# A helical minibinder against an Apibacter TNT domain

The starting design was a 94-residue minibinder, modelled against a TNT domain-containing protein from Apibacter.

Target: MIPPNGGFIRKYSTVLKLPSKIDRYGGRIENGIFKDTGKYFGIDGASFESRALQNSVKDGFYNKYEILKDLPVVEGKAIPWFGQEGMGGQFLTDQGVSDLIKNGYIKRIN

Starting design: NKELIKELKELLEILDKDFDEYIKEFKYQLKKLGKKFKKEPYKEYAEIFKTVYDVVSFLEKKKKKEEPTKKNLKKLLKYFKDDLKELIEELKKQ

The two are predicted to dock like this:
């Protein structure tokens, strides 16, 4: 079930720049390798509840990423959803995490 | 801007009532106001109005433990009230 408006109260186009940091709950191990095709990131260090994510991901993978080169994103506050408070800042990219790393936009820092 | 301010204040009054009794009037006023704010510099508020309309509509059609819950809706509407008050103050400055 997908929230309205891509999960945003309202959307802004912006560019994330070095040395910005963002984080995300998501990803999995495939053949011993961490992979993540998700495109939503949060404000680094924001509470889990502010992200409007399903509780099932809270105990999964959590990583911080550093911006290495200009990364166009959609930015805005998360609609309260999945029983969570929401209203935290979030970013939506046009590539998944693994592709962003491969293409030199971000690196995992934890 | 006096007429728009009056309409926004009426929307705020609906939010102070028993929401379940006035949900259809609330949605009507949101849609009406959203059309009025589709132009710059207030286009951002039209998006907010549409998002709130869509969330309320989603909950209205889903009767059980749907997402958002009524608790999530109340949280969203609290923030929406703040946005409406800010918009009213911006319009008074015109």
């Amino acid at each position: 079930m997908i929230p309205p408006n891509g999960g945003f109260i309202r959307k802004y186009s912006t560019v994330l720049k070095l040395p910005s940091k963002i984080d995300r709950y998501g990803g999995r191990i495939e053949n011993g390798i961490f992979k993540d095709t998700g495109k939503y990131f949060g404000i680094d260090g924001a509470s889990f509840e502010s992200r409007a994510l399903q509780n099932s991901v809270k105990d999964g993978f959590y990583n911080k990423y550093e911006i290495l080169k200009d990364l166009p994103v959609v930015e805005g506050k998360a609609i309260p959803w999945f029983g969570q408070e929401g209203m935290g800042g979030q970013f939506l990219t046009d590539q998944g995490v693994s592709d962003l790393i491969k293409n030199g936009y971000i690196k995992r820092i934890n | 801007n006096k007429e728009l301010i009056k309409e926004l204040k009426e929307l705020l009054e609906i939010l102070d009532k028993d929401f379940d009794e006035y949900i259809k009037e609330f949605k009507y006023q949101l849609k009406k106001l959203g059309k009025k704010f589709k132009k710059e510099p207030y286009k951002e508020y039209a998006e907010i109005f549409k998002t709130v309309y869509d969330v309320v509509s989603f909950l209205e059609k889903k009767k059980k433990k749907e997402e958002p819950t009524k608790k999530n809706l109340k949280k969203l509407l609290k923030y929406f009230k703040d946005d409406l008050k800010e918009l009213i103050e911006e319009l008074k400055k015109q």

The binder sat on a largely loop-built surface. Its helix 3 ran along target P4, N5, I9 and R10 and reached W81, while helix 4 lay against the stretch from P80 to M87. All structures and binding outcomes here were computed, not measured. Each round modified the best design so far, and substitutions were carried forward only where stated.

## Contacts along helices 3 and 4

Round 1 combined I48L and Y79R. Binder I48 had packed against target I9 and R10, and Y79 against target M87. The mutant was predicted to bind far less avidly than the starting design. No reliable pose emerged, so the contacts could not say which substitution was responsible.

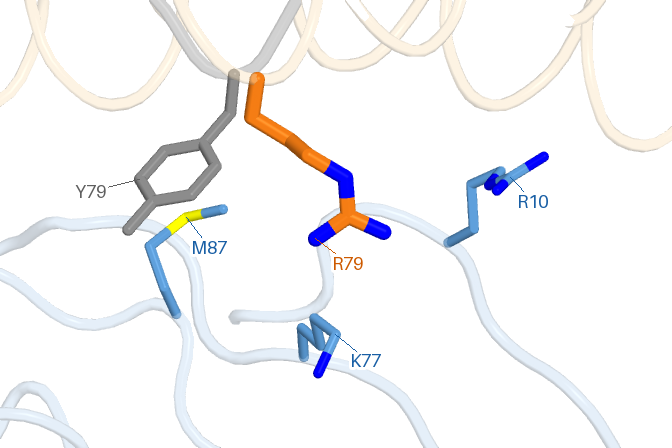
Y79R near target R10, K77 and M87, with the old side chain gray, the new one orange and target residues blue. Each close-up shows one of several predicted models, with close polar atoms joined by dashes; some don't hold up in repeat predictions, and the text doesn't count them.

Round 2 made F58L, K62N, E67N and N72L. F58 had touched target M1 and W81, while K62 and E67 had no stable partners. N72 had rested on target P80 and hydrogen-bonded to the G83 and Q84 backbone. The computed verdict was destabilizing for binding. L58 added target P4, N62 grazed M1 and N67 reached W81. L72 lay along the target loop, but leucine's side chain cannot hydrogen-bond, a plausible cost.

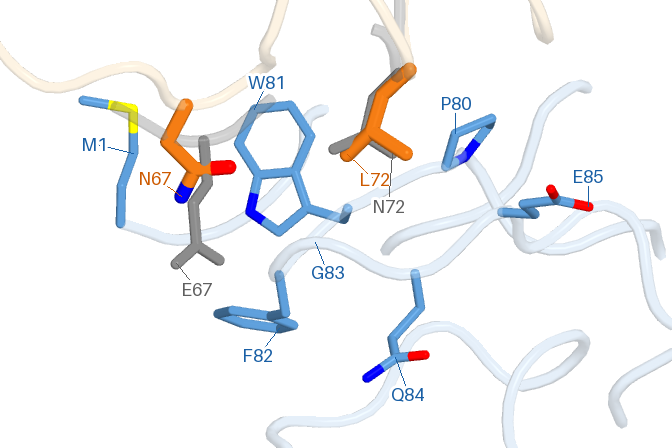
N72L and E67N beside target M1 and the P80 to E85 loop.

Round 3 paired I48V with N72R, replacing the isoleucine on target I9 and R10 and the asparagine bonded to the target backbone. This was a predicted loss for binding. The pose shifted: V48 touched only R10, and R72 lay over G83, Q84 and E85 without the old hydrogen bonds. Binder K71 gained a salt bridge to target E85, but binder E47 let go of N5 and R10, suggesting a poor trade.

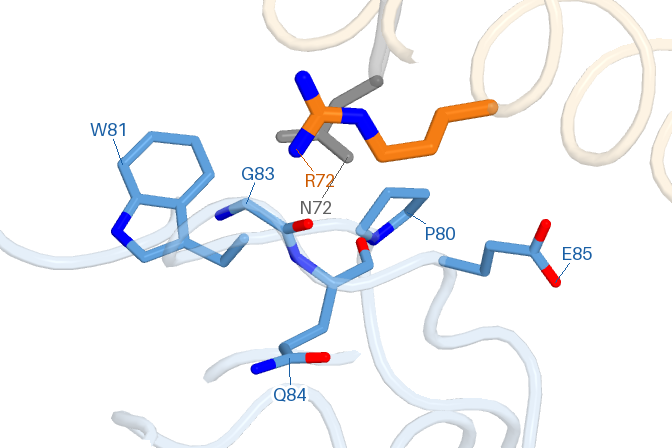
N72R against target P80, W81, G83, Q84 and E85.

Round 4 tried I48E, again over target I9 and R10, with P68I at a loop position lacking steady contact. Predicted affinity stayed about level with the best design so far. E48 kept both contacts and formed a salt bridge with R10, and I68 reached target P80. However, binder E44 lost its own bridge to R10, so one acid may simply have replaced another.

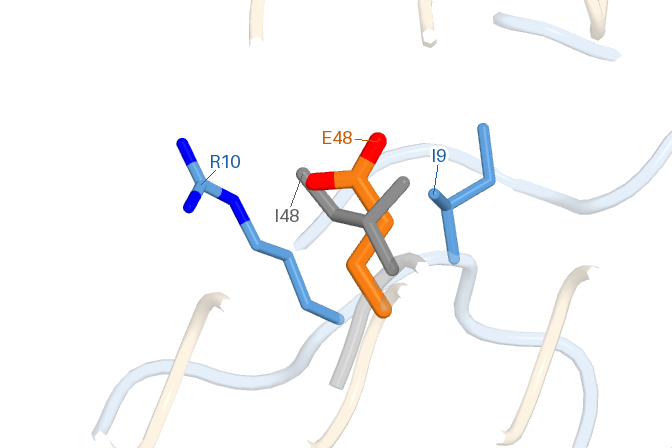
I48E beside target I9 and R10.

## Helix 3 and the patch around target R10

Round 5 introduced E47Y and F58M. E47 had packed on target R10 and hydrogen-bonded to N5 and the K11 backbone; F58 had touched M1 and W81. The prediction left the best design so far the better binder by a wide margin. The variant found no dependable pose. Tyrosine may have been unable to reproduce glutamate's hydrogen bonds, though F58M could have contributed.

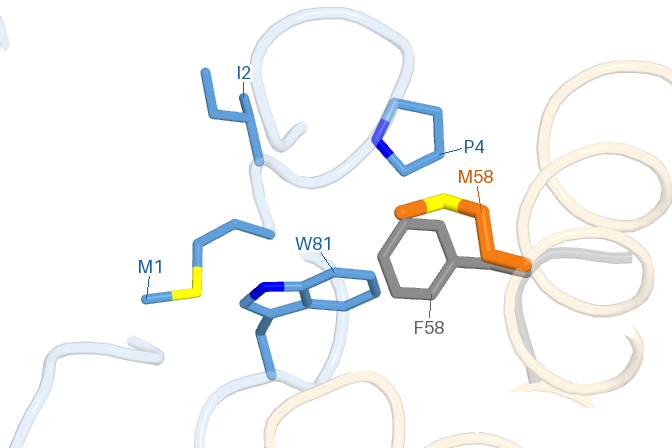
F58M near target M1, I2, P4 and W81.

Round 6 combined E47A with I48V, altering the same hydrogen-bonding glutamate and its neighbour on target I9 and R10. I read the prediction as a large loss for binding. A47 only brushed I9, V48 retained just R10, and the salt bridge to R10 passed from binder E44 to D83. Alanine has no polar side chain, so the missing bonds to target N5 and K11 were a likely cause.

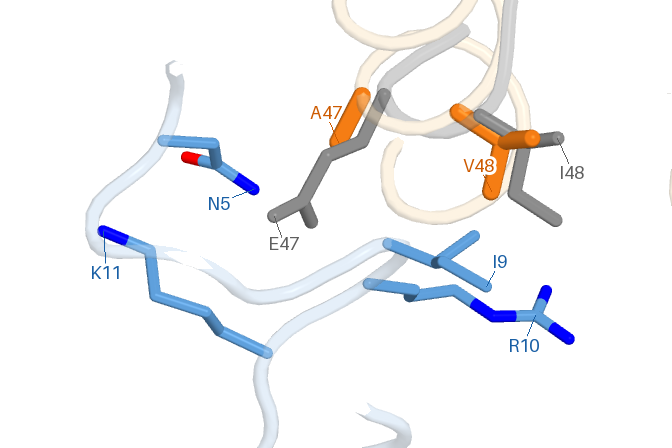
E47A and I48V facing target N5, I9, R10 and K11.

Round 7 made E44R and K75I. E44 had formed a salt bridge with target R10, and K75 had leaned on target E85. The mutant was expected to bind more avidly than the best design so far, and both substitutions were kept. R44 hardly touched R10, whereas I75 packed against P80, E85 and M87. Binder F58 also reached P4, L76 reached I9, and N72 bonded to the F82 backbone. A branched hydrophobic residue between proline and methionine seemed the likelier benefit, although it was not tested alone.

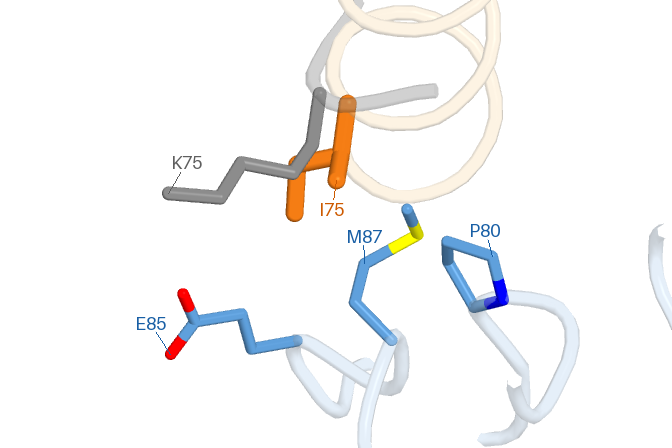
K75I among target P80, E85 and M87.

Round 8 paired I48L with D83E. By then I48 touched target I9, and binder D83 formed a salt bridge with R10. The computed verdict was stabilizing for binding, and both were carried forward. L48 packed on R10 instead, and E83 kept the bridge, perhaps more comfortably with its longer reach. Leucine was evidently acceptable here, which cast suspicion on Y79R in round 1.

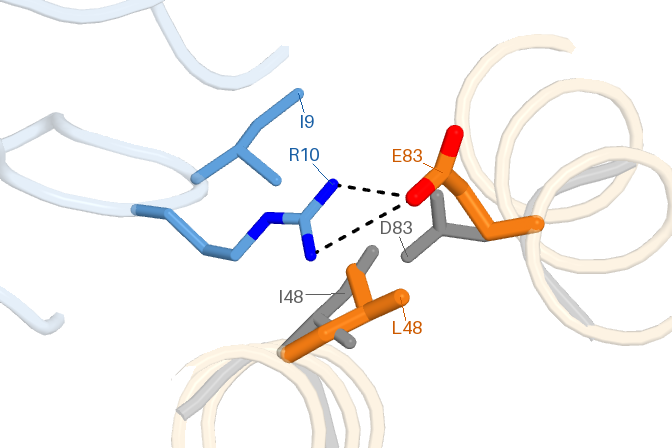
I48L and D83E beside target I9 and R10.

Round 9 tried E47S and Y79R. E47 still bonded to target N5 and K11, while Y79 now packed on I9, K77 and M87 and hydrogen-bonded to R10. The pair was a large predicted loss for binding. No convincing pose remained. Serine was probably too short to stand in for glutamate, and arginine would have traded an aromatic ring for positive charge near target R10 and K77.

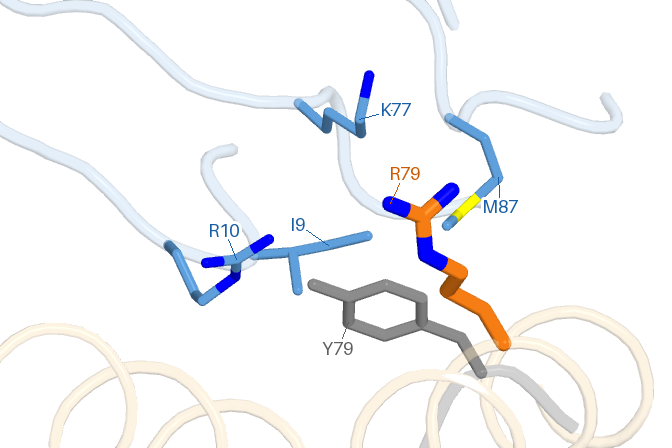
Y79R near target I9, R10, K77 and M87.

## The W81 loop and the ends of helix 3

Round 10 combined V55I and N72I. V55 had packed on target P4, I79 and W81, and N72 had bonded to the G83 and Q84 backbone. Predicted affinity sank far below the best design so far. I55 lost W81, and I72 kept its packing but no hydrogen bonds. Binder E67 also lost contact with W81 and F82. Either the extra bulk at 55 or the missing amide at 72 could have loosened the grip on this loop.

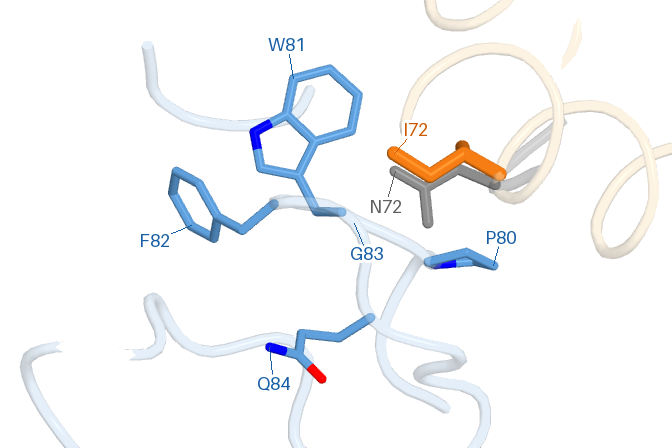
N72I against target P80, W81, F82, G83 and Q84.

Round 11 made R44G and K65L. R44 had a backbone-mediated hydrogen bond with target R10 but also held like charge close to it; K65 had no steady partner. The variant was predicted to roughly match the best design so far. G44 scarcely met R10, and L65 made no lasting contact. Relief from repulsion may have offset the lost bond.

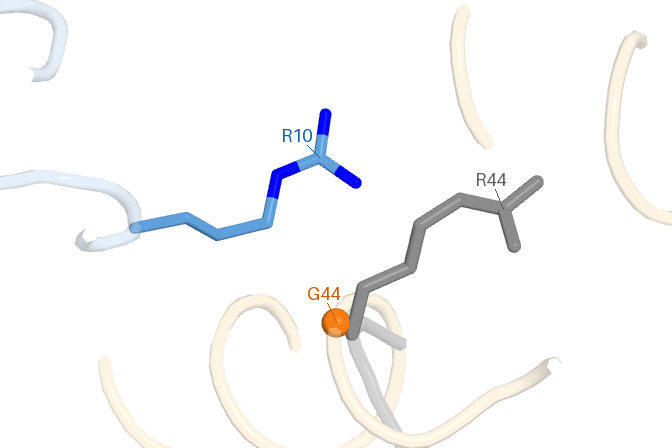
R44G beside target R10.

Round 12 introduced R44S, D54Q, F58I and K62N. R44 had sat beside target R10, D54 on P4, and F58 on M1, P4 and W81, while K62 lacked stable contact. I took the prediction as a gain for binding, and all four were kept. S44 hydrogen-bonded to R10 and touched target Y12. Q54 stayed on P4, I58 held P4 and W81, and N62 grazed M1. Binder E47 added packing on K11, and E67 bonded to W81. Serine plausibly offered a polar partner without repulsion, but no single substitution could be credited.

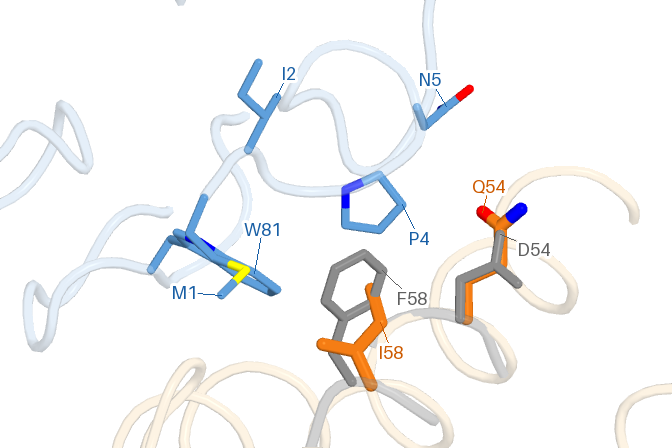
F58I and D54Q near target M1, I2, P4, N5 and W81.

Round 13 tried Y45Q and E67M. Y45 had only skimmed target R10; E67 had packed on M1, W81 and F82 and hydrogen-bonded to W81. The mutant was expected to bind about as avidly as the best design so far. Q45 remained peripheral, and M67 kept the packing without the bond, suggesting that this bond was dispensable.

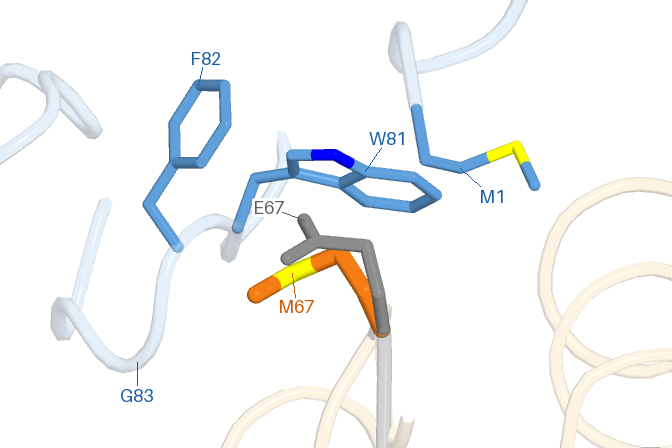
E67M among target M1, W81, F82 and G83.

Round 14 paired E67I, at that same site, with P68L, where proline had rested on target W81. The computed verdict was neutral for binding. I67 retained the packing and formed a backbone-to-backbone hydrogen bond with F82. L68 stayed on W81, though binder V55 lost it. This binder loop appeared to tolerate varied side chains.

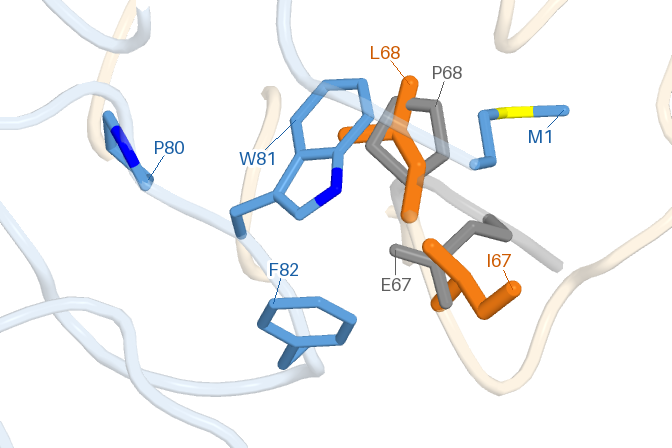
E67I and P68L beside target M1, P80, W81 and F82.

## Helix 4 and its neighbours

Round 15 made L48F, P68Q, L76D and Y79R. L48 had touched target R10, P68 had touched W81, and L76 had packed on I9 and P80. Y79 had spanned I9, K77 and M87 while bonding to R10. The set was a large predicted loss for binding. The binder shifted, with F48 on I9, Q68 and D76 out of steady contact, and R79 moved toward P80, E85 and M87. Putting charges at 76 and 79 probably disrupted a largely hydrophobic contact.

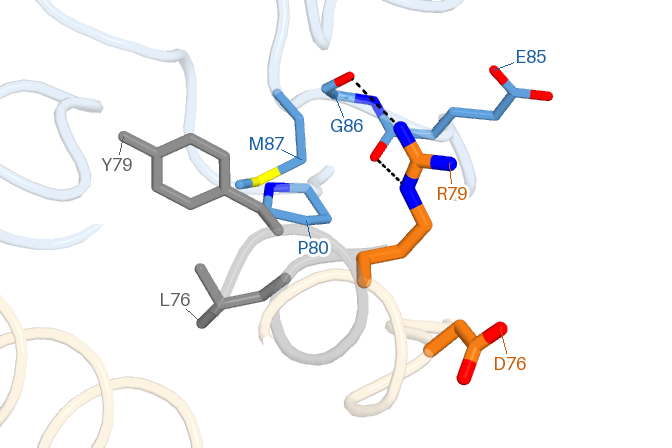
Y79R and L76D near target P80, E85, G86 and M87, with the old binder laid onto the new pose.

Round 16 combined S44K, V55I, N72H and E83D. S44 had bonded to target R10 and touched Y12, and V55 had packed on P4 and W81. N72 had bonded to the G83 and Q84 backbone, and E83 had bridged to R10. Predicted affinity fell far below the best design so far. K44 brought like charge to R10, I55 exchanged W81 for I79, and H72 bonded only to G83. D83 kept its bridge, but binder Y79 lost its bond to R10. Since arginine at 44 had been tolerated, charge alone seemed an incomplete explanation.

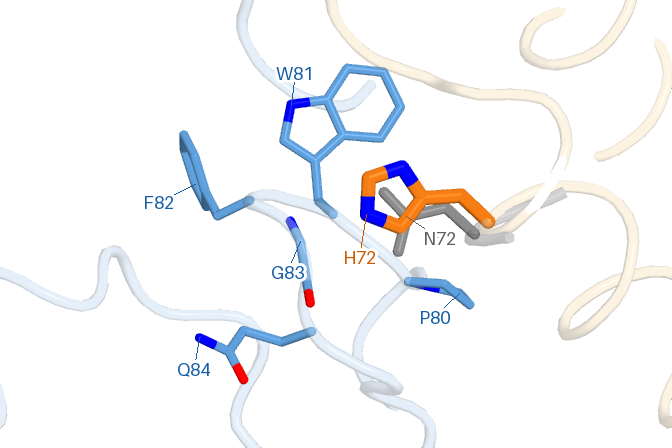
N72H against target P80, W81, F82, G83 and Q84.

## What the target wants from a binder

The overall best came from round 12 and carried E44S, I48L, D54Q, F58I, K62N, K75I and D83E. It was predicted to bind far better than the start, with a confidently modelled interface.

Final design: NKELIKELKELLEILDKDFDEYIKEFKYQLKKLGKKFKKEPYKSYAELFKTVYQVVSILEKNKKKEEPTKKNLKILLKYFKDELKELIEELKKQ

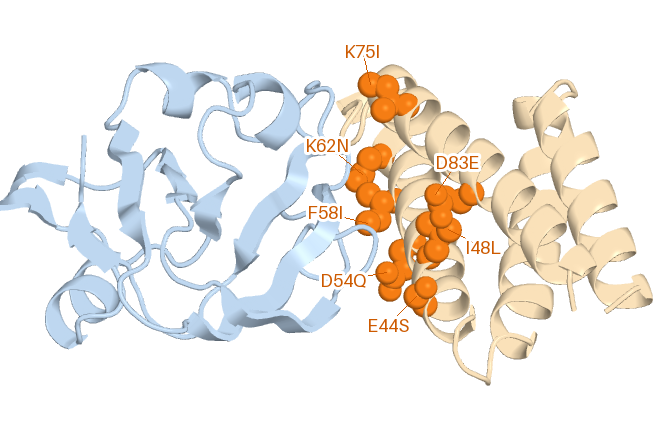
The final complex, with the target pale blue, the binder pale orange and side chains that differ from the start as orange spheres.

The predictions favored glutamate at binder position 47, bonding to target N5 and K11, and asparagine at 72, bonding to the G83 and Q84 backbone. They also favored tyrosine at 79, across I9, K77 and M87. Every variant replacing one of these fared worse, though always alongside other substitutions.

Around target R10, they favored a small polar S44, an aliphatic L48 and an acidic E83, with binder T51 bonding to the neighbouring I9 backbone. Hydrophobic side chains suited the rest: V55 and I58 on target P4 and W81, I75 on P80 and M87, and L76 on I9 and P80. Binder positions 45, 65, 67 and 68 appeared permissive.

The predictions argued against arginine at 79 and against giving up the hydrogen bonds at 47 or 72. With less certainty, they discouraged aspartate at 76, valine at 48 and isoleucine at 55, each seen only with other suspect changes.